A binder for this site on a DGC domain protein from Methanosarcinales faced a mixed surface, where carboxylates, lysines and backbone groups lay among aliphatic side chains. The chemical problem was to cover that surface while compensating its polar groups for the water they lost. All structures and binding effects were computed, with designs compared by a modelled interface score, and none was measured.

Target sequence: MTDNNCCCSSVVGIFPCSGGSNVGQLANQAAIEMTKNGKGNMMCTVGIGGRIAGLMKSAEGVDEIVAIDGCPLNCAKKTLKNAGIDVNEHVIITELGIKKNKDLDLKQEQVNEVLEKINS

Starting antibody Fv: VH: EVQLLESGGGLVQPGGSLRLSCAASGFTGDLGNMSWVRQAPGKGLEWVSSISGDGGSIYYADSVKGRFTISRDNSKNTLYLQMNSLRAEDTAVYYCARLGLRESDTSDENHVWGQGTTVTVSS VL: QAVLTQPASLSASPGASASLTCTLRSGISVEYKRIYWYQQKPGSPPQYLLRYSSDSKKQQGSGVPSRFSGSKDASANAGILLISGLQSEDEADYYCMIARNGRIVFGGGTKLTVL

Computed backbone of the complex, before any changes:
Amino acid sequence: MTDNNCCCSSVVGIFPCSGGSNVGQLANQAAIEMTKNGKGNMMCTVGIGGRIAGLMKSAEGVDEIVAIDGCPLNCAKKTLKNAGIDVNEHVIITELGIKKNKDLDLKQEQVNEVLEKINS
Amino acid sequence: EVQLLESGGGLVQPGGSLRLSCAASGFTGDLGNMSWVRQAPGKGLEWVSSISGDGGSIYYADSVKGRFTISRDNSKNTLYLQMNSLRAEDTAVYYCARLGLRESDTSDENHVWGQGTTVTVSS
Amino acid sequence: QAVLTQPASLSASPGASASLTCTLRSGISVEYKRIYWYQQKPGSPPQYLLRYSSDSKKQQGSGVPSRFSGSKDASANAGILLISGLQSEDEADYYCMIARNGRIVFGGGTKLTVL
Repeated sequence: MTDNNCCCSSVVGIFPCSGGSNVGQLANQAAIEMTKNGKGNMMCTVGIGGRIAGLMKSAEGVDEIVAIDGCPLNCAKKTLKNAGIDVNEHVIITELGIKKNKDLDLKQEQVNEVLEKINS
Repeated sequence: EVQLLESGGGLVQPGGSLRLSCAASGFTGDLGNMSWVRQAPGKGLEWVSSISGDGGSIYYADSVKGRFTISRDNSKNTLYLQMNSLRAEDTAVYYCARLGLRESDTSDENHVWGQGTTVTVSS
Repeated sequence: QAVLTQPASLSASPGASASLTCTLRSGISVEYKRIYWYQQKPGSPPQYLLRYSSDSKKQQGSGVPSRFSGSKDASANAGILLISGLQSEDEADYYCMIARNGRIVFGGGTKLTVL
């Protein structure tokens, strides 16, 4: 087991979808900003999908699981649920009024809008 | 027997400071997330602040942010609350609590409250 | 708008049942939340009773009688504490609690009177 020191004492674990669309990248960037602002700790959704032991243990050690998905495919939420990890909060970027496209140049005002909605 | 024991309460004037301590004993593992919860006379419970097991994640109620500082010394199994710029509305019994917030927190020792320490802010 | 809303008081007869509600604010779904319940008697600290997410994900303090149970009412967006077979010692204040965004939120509390 390679990451015994990856057992975080985070209260809030944030698991973004990091897909190849604007909304997937907005989900990822929102997790980054929440971490920088002390609202939780961004964790590795891909590591959960791969059942990486240290990352699974870190996820099991938080008080709240937040999944941020770009669109209703719910990749982050399903990844967590398939690994036996219940979600406590679920955000879908497209349901905030942001249309999915392939533009990876994120606008800061959209990031700020997502952050405000999560914090409300 | 598991126990949380608060100390450091007392009478203080507005603008003054107090430091509360919470000594933990009898627990079989690390304490994990710890919280301060207060209760004004005749009122309900109000969460004040929480700190993660390693001290890396700290949260405050808006009513105390900027005035109160939570900290811990894991070598002494002790939780602290430094309270500065005290106001009359901070008058309360202050409880130290282990609230058992993880899904895996299924043991009685994960759900423990102290007896409380009284802080009175009055001229 | 309060995050958690509890009725201020509730009365019930000995031997009857009391159903205490904890309603979450619009925009916060009870479906995803672990709802914690506490009992507090005058002059004493709160005491943990139980927490409830679902019938498969619930936990009760070892000294808490089985006549105390948790549930959810999805249509009302509320957590429920049921106390059956009420006894005089159940007269107390009852608080619900959730964790949200790293913060802890308590309801305003319900004073239960057993008459």

Binder residues are marked HC (heavy chain) or LC (light chain) and numbered sequentially along each chain; unmarked residues belong to the target.

In round 1, LC Tyr32Ser left the score essentially level with the starting design. The tyrosine, in CDR-L1, had hydrogen-bonded to Lys77 and rested against Asn88, whereas serine kept only the main-chain hydrogen bond to Asn88. New packing elsewhere, against Val11 and Glu89, may have offset the loss. The mutation was not kept.

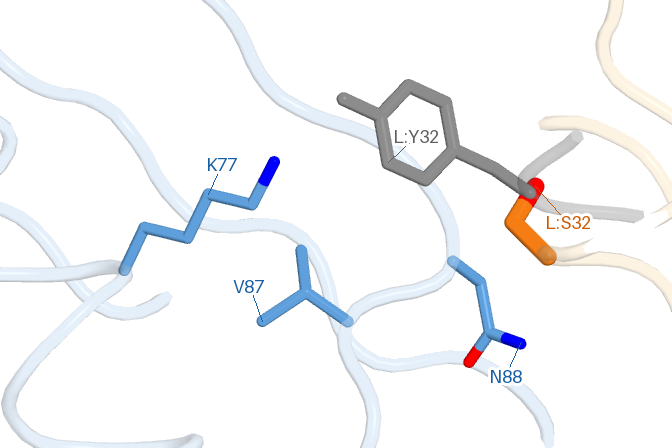
LC Tyr32Ser near Lys77, Val87 and Asn88, with the old side chain in gray, the new one in orange and target residues in blue. Each close-up shows one of several predicted models, with close polar atoms joined by dashes; the text counts only contacts that most of the models share.

Round 2 tested LC Arg34Tyr, also in CDR-L1, which was neither clearly superior nor inferior by the score. Arginine had only grazed Asp63 and Asn88, and tyrosine found no lasting partner, so little seemed to be at stake in this background. The starting design remained the best so far.

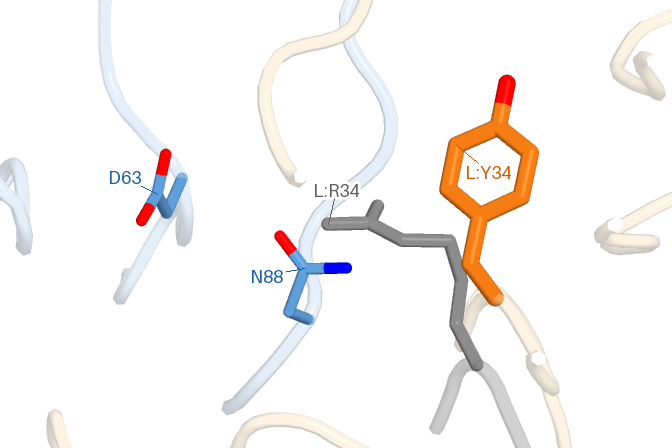
LC Arg34Tyr beside target Asp63 and Asn88.

HC Leu101Asn, in round 3, was predicted to destabilize the complex. This CDR-H3 leucine had lain against Asp63. The asparagine variant could not be placed reliably on the target, so its contacts were unknown and lost nonpolar packing was only a tentative explanation.

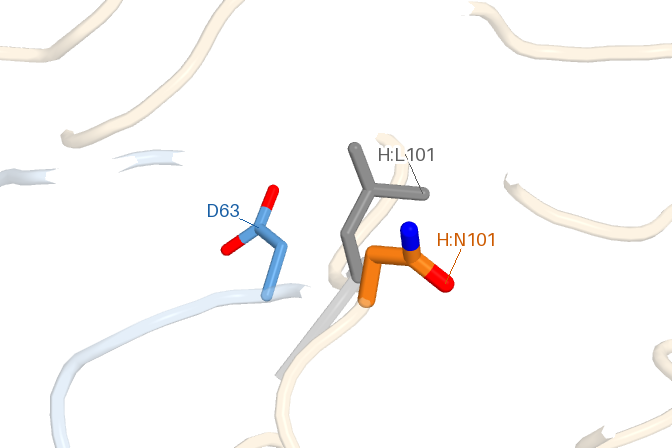
HC Leu101Asn with target Asp63.

Round 4 introduced LC Asn101Leu in CDR-L3 and was far superior by the score. Leucine preserved the main-chain hydrogen bond to Glu64 and added packing against Ile118, on a target helix. Covering one aliphatic side chain with another, at little cost in desolvation, probably explained the gain. Neighboring LC Arg100 also acquired a salt bridge to Glu89, while HC Arg102 lost its hydrogen bond to the Gly61 backbone. This became the best design so far.

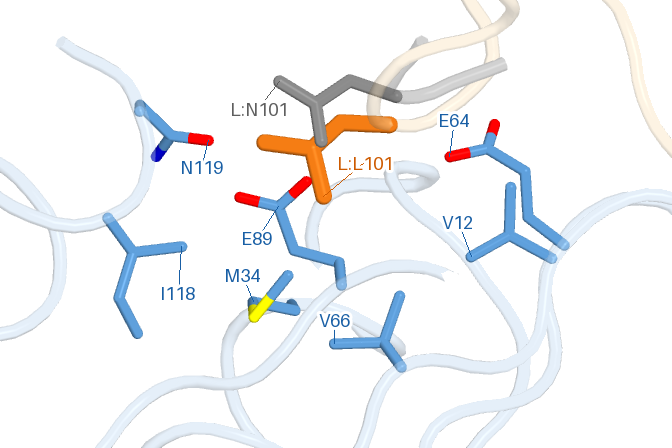
LC Asn101Leu among target residues including Glu64, Val66, Glu89 and Ile118.

Against that design, LC Arg100Ser was inferior by the score in round 5. The long CDR-L3 arginine had paired with Glu89 and hydrogen-bonded to the backbones of Ile118 and Ser120. Serine scarcely reached Glu64 and Glu89, which suggested that the position needed length, positive charge or both. Arginine stayed.

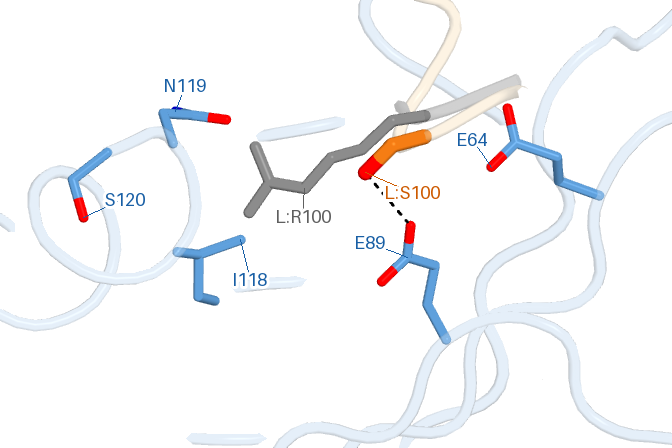
LC Arg100Ser with target Glu64, Glu89, Ile118 and Ser120.

In round 6, HC Leu101Glu was predicted to destabilize the complex. Where leucine had packed against Asp63, glutamate made only glancing contact, plausibly because the two carboxylates repelled each other. HC Arg102 gained a salt bridge to Asp63, but HC Asp54 lost its hold on Ser9 and LC Ala99 its packing with Glu64. Leucine was retained.

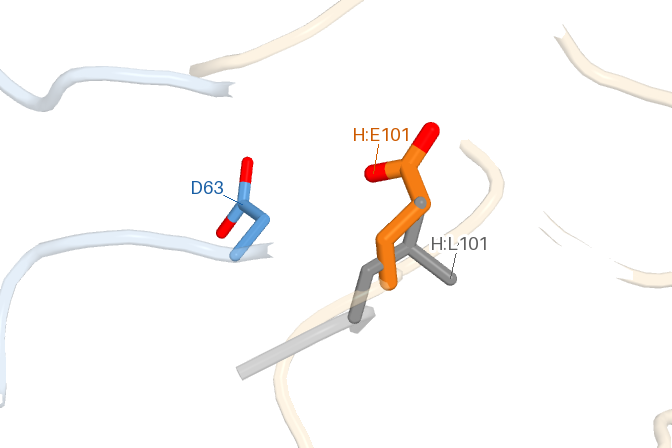
HC Leu101Glu beside target Asp63.

Round 7 combined HC Gly56Pro/LC Leu101Lys, and the pair was inferior by the score. HC position 56, in CDR-H2, had no persistent target contact with either side chain. LC Lys101 kept the main-chain bond to Glu64 but exchanged packing against Ile118 for hydrogen bonds to the backbones of Ile118, Asn119 and Ser120. A preference for nonpolar contact there would agree with round 4, although proline could also have strained its loop. Neither mutation was carried forward.

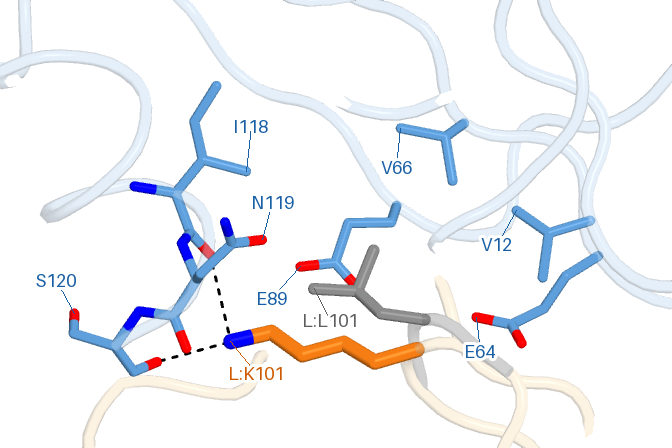
LC Leu101Lys near target Glu64, Ile118, Asn119 and Ser120.

The CDR-L1 pair LC Glu31Pro/Arg34Gln was predicted to destabilize the complex in round 8. LC position 31 made no stable contact before or after. In the best design so far, however, LC Arg34 hydrogen-bonded to the Asp63 backbone, and glutamine did not. Either that loss or the stiffness of proline could have mattered, since replacing this arginine had been tolerated in the starting background. Both mutations were set aside.

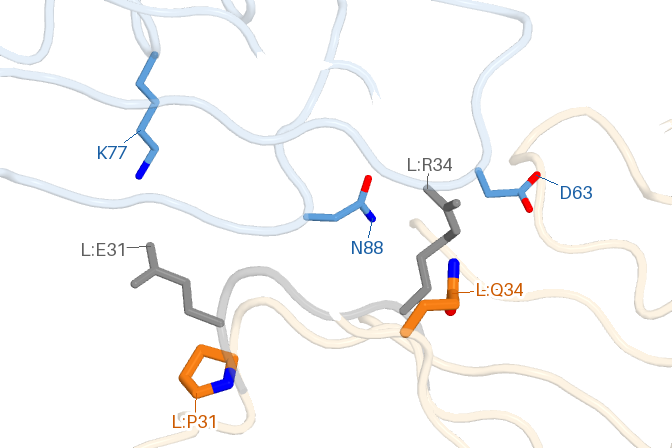
LC Glu31Pro/Arg34Gln with target Asp63, Lys77 and Asn88.

Round 9 brought LC Lys33Arg, which was inferior by the score. Both side chains formed a salt bridge with Glu89 and a hydrogen bond to the Asn88 backbone. Next door in CDR-L1, though, LC Tyr32 lost its bond to Lys77 and its packing against Asn88 and His90. The bulkier guanidinium may have disturbed the loop, but the neutral result of removing that tyrosine in round 1 left this explanation uncertain. Lysine remained.

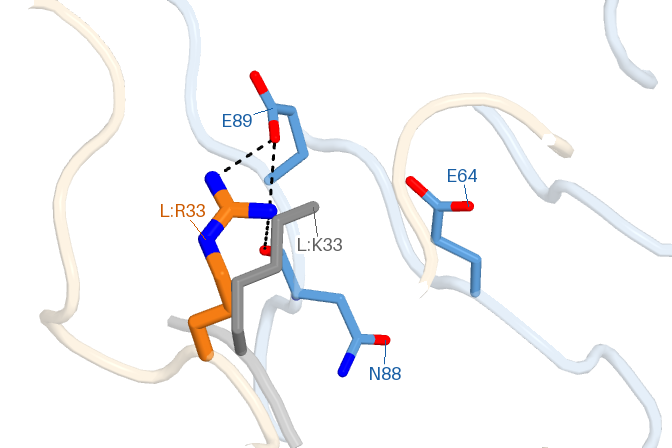
LC Lys33Arg alongside target Glu64, Asn88 and Glu89.

With LC Ala99His in round 10, the complex was predicted to be strongly destabilized. The CDR-L3 alanine had sat against Glu64. Histidine touched both Asp63 and Glu64 and hydrogen-bonded to the Asp63 backbone, so the contacts alone did not explain the result. A ring may have been costly to accommodate where a methyl group had fitted, and alanine was kept.

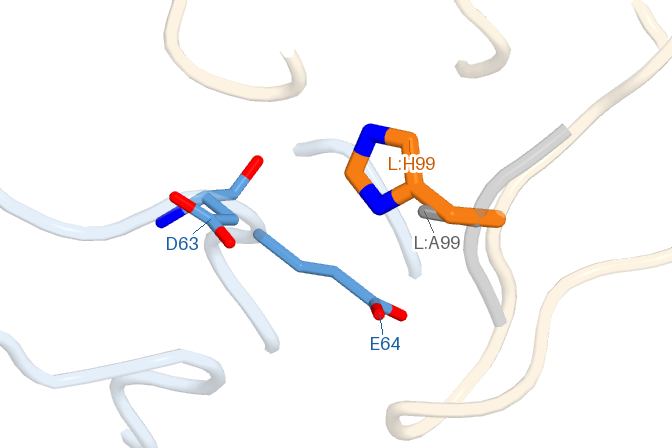
LC Ala99His next to target Asp63 and Glu64.

HC Asn33Arg, in CDR-H1, was superior by the score in round 11. Asparagine had offered Asp63 a hydrogen bond; arginine formed a salt bridge with it and also lay against Val11. A charged tip on a long aliphatic stem seemed well suited to this pairing of acid and hydrocarbon. HC Ser57 also gained packing with Val11, and LC Arg100 a main-chain bond to Glu64. The variant became the best design so far.

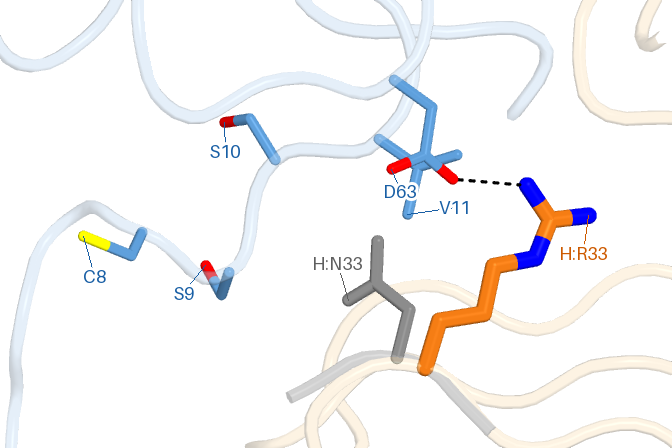
HC Asn33Arg with target Ser9, Val11 and Asp63.

Round 12 placed HC Ser52Gln/Ser57His in CDR-H2, and the result was inferior by the score. HC Ser52 had only brushed Ser9 and Val11, while glutamine packed against both and bonded to the Ser9 backbone. At HC position 57, histidine gave up Val11 for contact with Gly38 and Gly40 and a hydrogen bond to Asn41. These added contacts did not account for the decline, and the two mutations could not be judged separately. Both serines stayed.

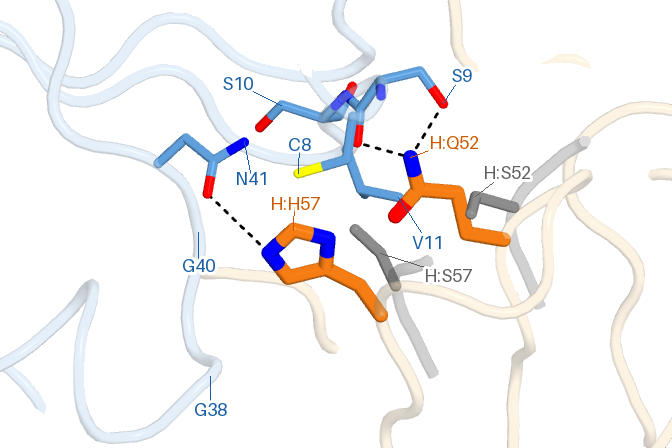
HC Ser52Gln/Ser57His near target Ser9, Val11, Gly38, Gly40 and Asn41.

In round 13, LC Ser53Tyr/Arg103Glu was predicted to stabilize the complex. In CDR-L2, serine had lacked a consistent partner, whereas tyrosine reached across to pack against Asp86 and hydrogen-bond to the Val87 backbone. In CDR-L3, glutamate removed a positive charge from beside Lys39, though it hardly touched that lysine itself. HC Tyr59 also gained a bond to the Lys39 backbone. Added packing, relieved repulsion or both could have helped, and the pair was carried forward together.

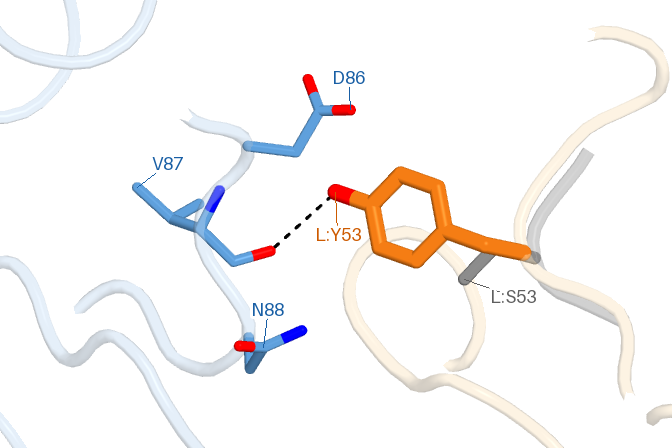
LC Ser53Tyr beside target Asp86, Val87 and Asn88.

HC Leu101Lys, in round 14, was far inferior by the score. Lysine all but lost the contact that leucine had made with Asp63, despite its complementary charge. HC Arg33 gained a salt bridge to Glu64, but HC Arg102 came away from Gly61 and LC Arg100 lost its main-chain bond to Glu64. Taken with the asparagine and glutamate variants, this suggested that nonpolar shape mattered more here than charge.

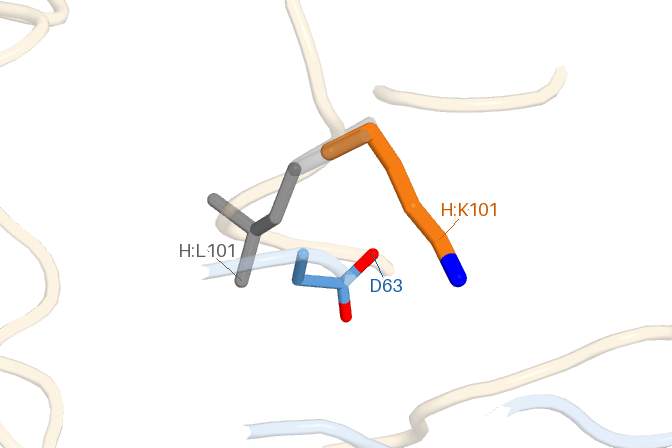
HC Leu101Lys with target Asp63.

The best design overall was that of round 13, which carried HC Asn33Arg and LC Ser53Tyr/Asn101Leu/Arg103Glu. It was far superior to the start by the score, and its interface was predicted with confidence.

Final sequence: VH: EVQLLESGGGLVQPGGSLRLSCAASGFTGDLGRMSWVRQAPGKGLEWVSSISGDGGSIYYADSVKGRFTISRDNSKNTLYLQMNSLRAEDTAVYYCARLGLRESDTSDENHVWGQGTTVTVSS VL: QAVLTQPASLSASPGASASLTCTLRSGISVEYKRIYWYQQKPGSPPQYLLRYYSDSKKQQGSGVPSRFSGSKDASANAGILLISGLQSEDEADYYCMIARLGEIVFGGGTKLTVL

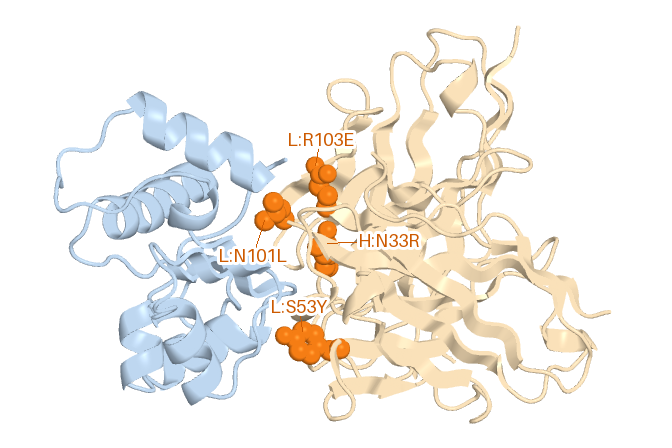
The whole final complex, with the target in pale blue, the binder in pale orange and side chains that differ from the start as orange spheres.

Overall, the predictions favored basic side chains that reached the target's carboxylates: HC Arg33 at Asp63, LC Lys33 and LC Arg100 at Glu89, and the unvaried LC Lys57 at Asp86. They favored leucine at LC position 101, against Ile118, and at HC position 101, against Asp63. CDR-L3 held Glu64 through main-chain hydrogen bonds, with a small alanine preferred at LC position 99. Tyrosine at LC position 53 and glutamate at LC position 103 were supported only as a pair, while LC Tyr32 was replaceable in the starting design despite its contacts. The predictions disfavored polar or charged replacements for HC Leu101, histidine at LC position 99, shortening LC Arg100, exchanging LC Lys33 for arginine, and enlarging HC Ser52 and HC Ser57 together. On this surface, neither extra contacts nor an opposite charge alone ensured better predicted binding.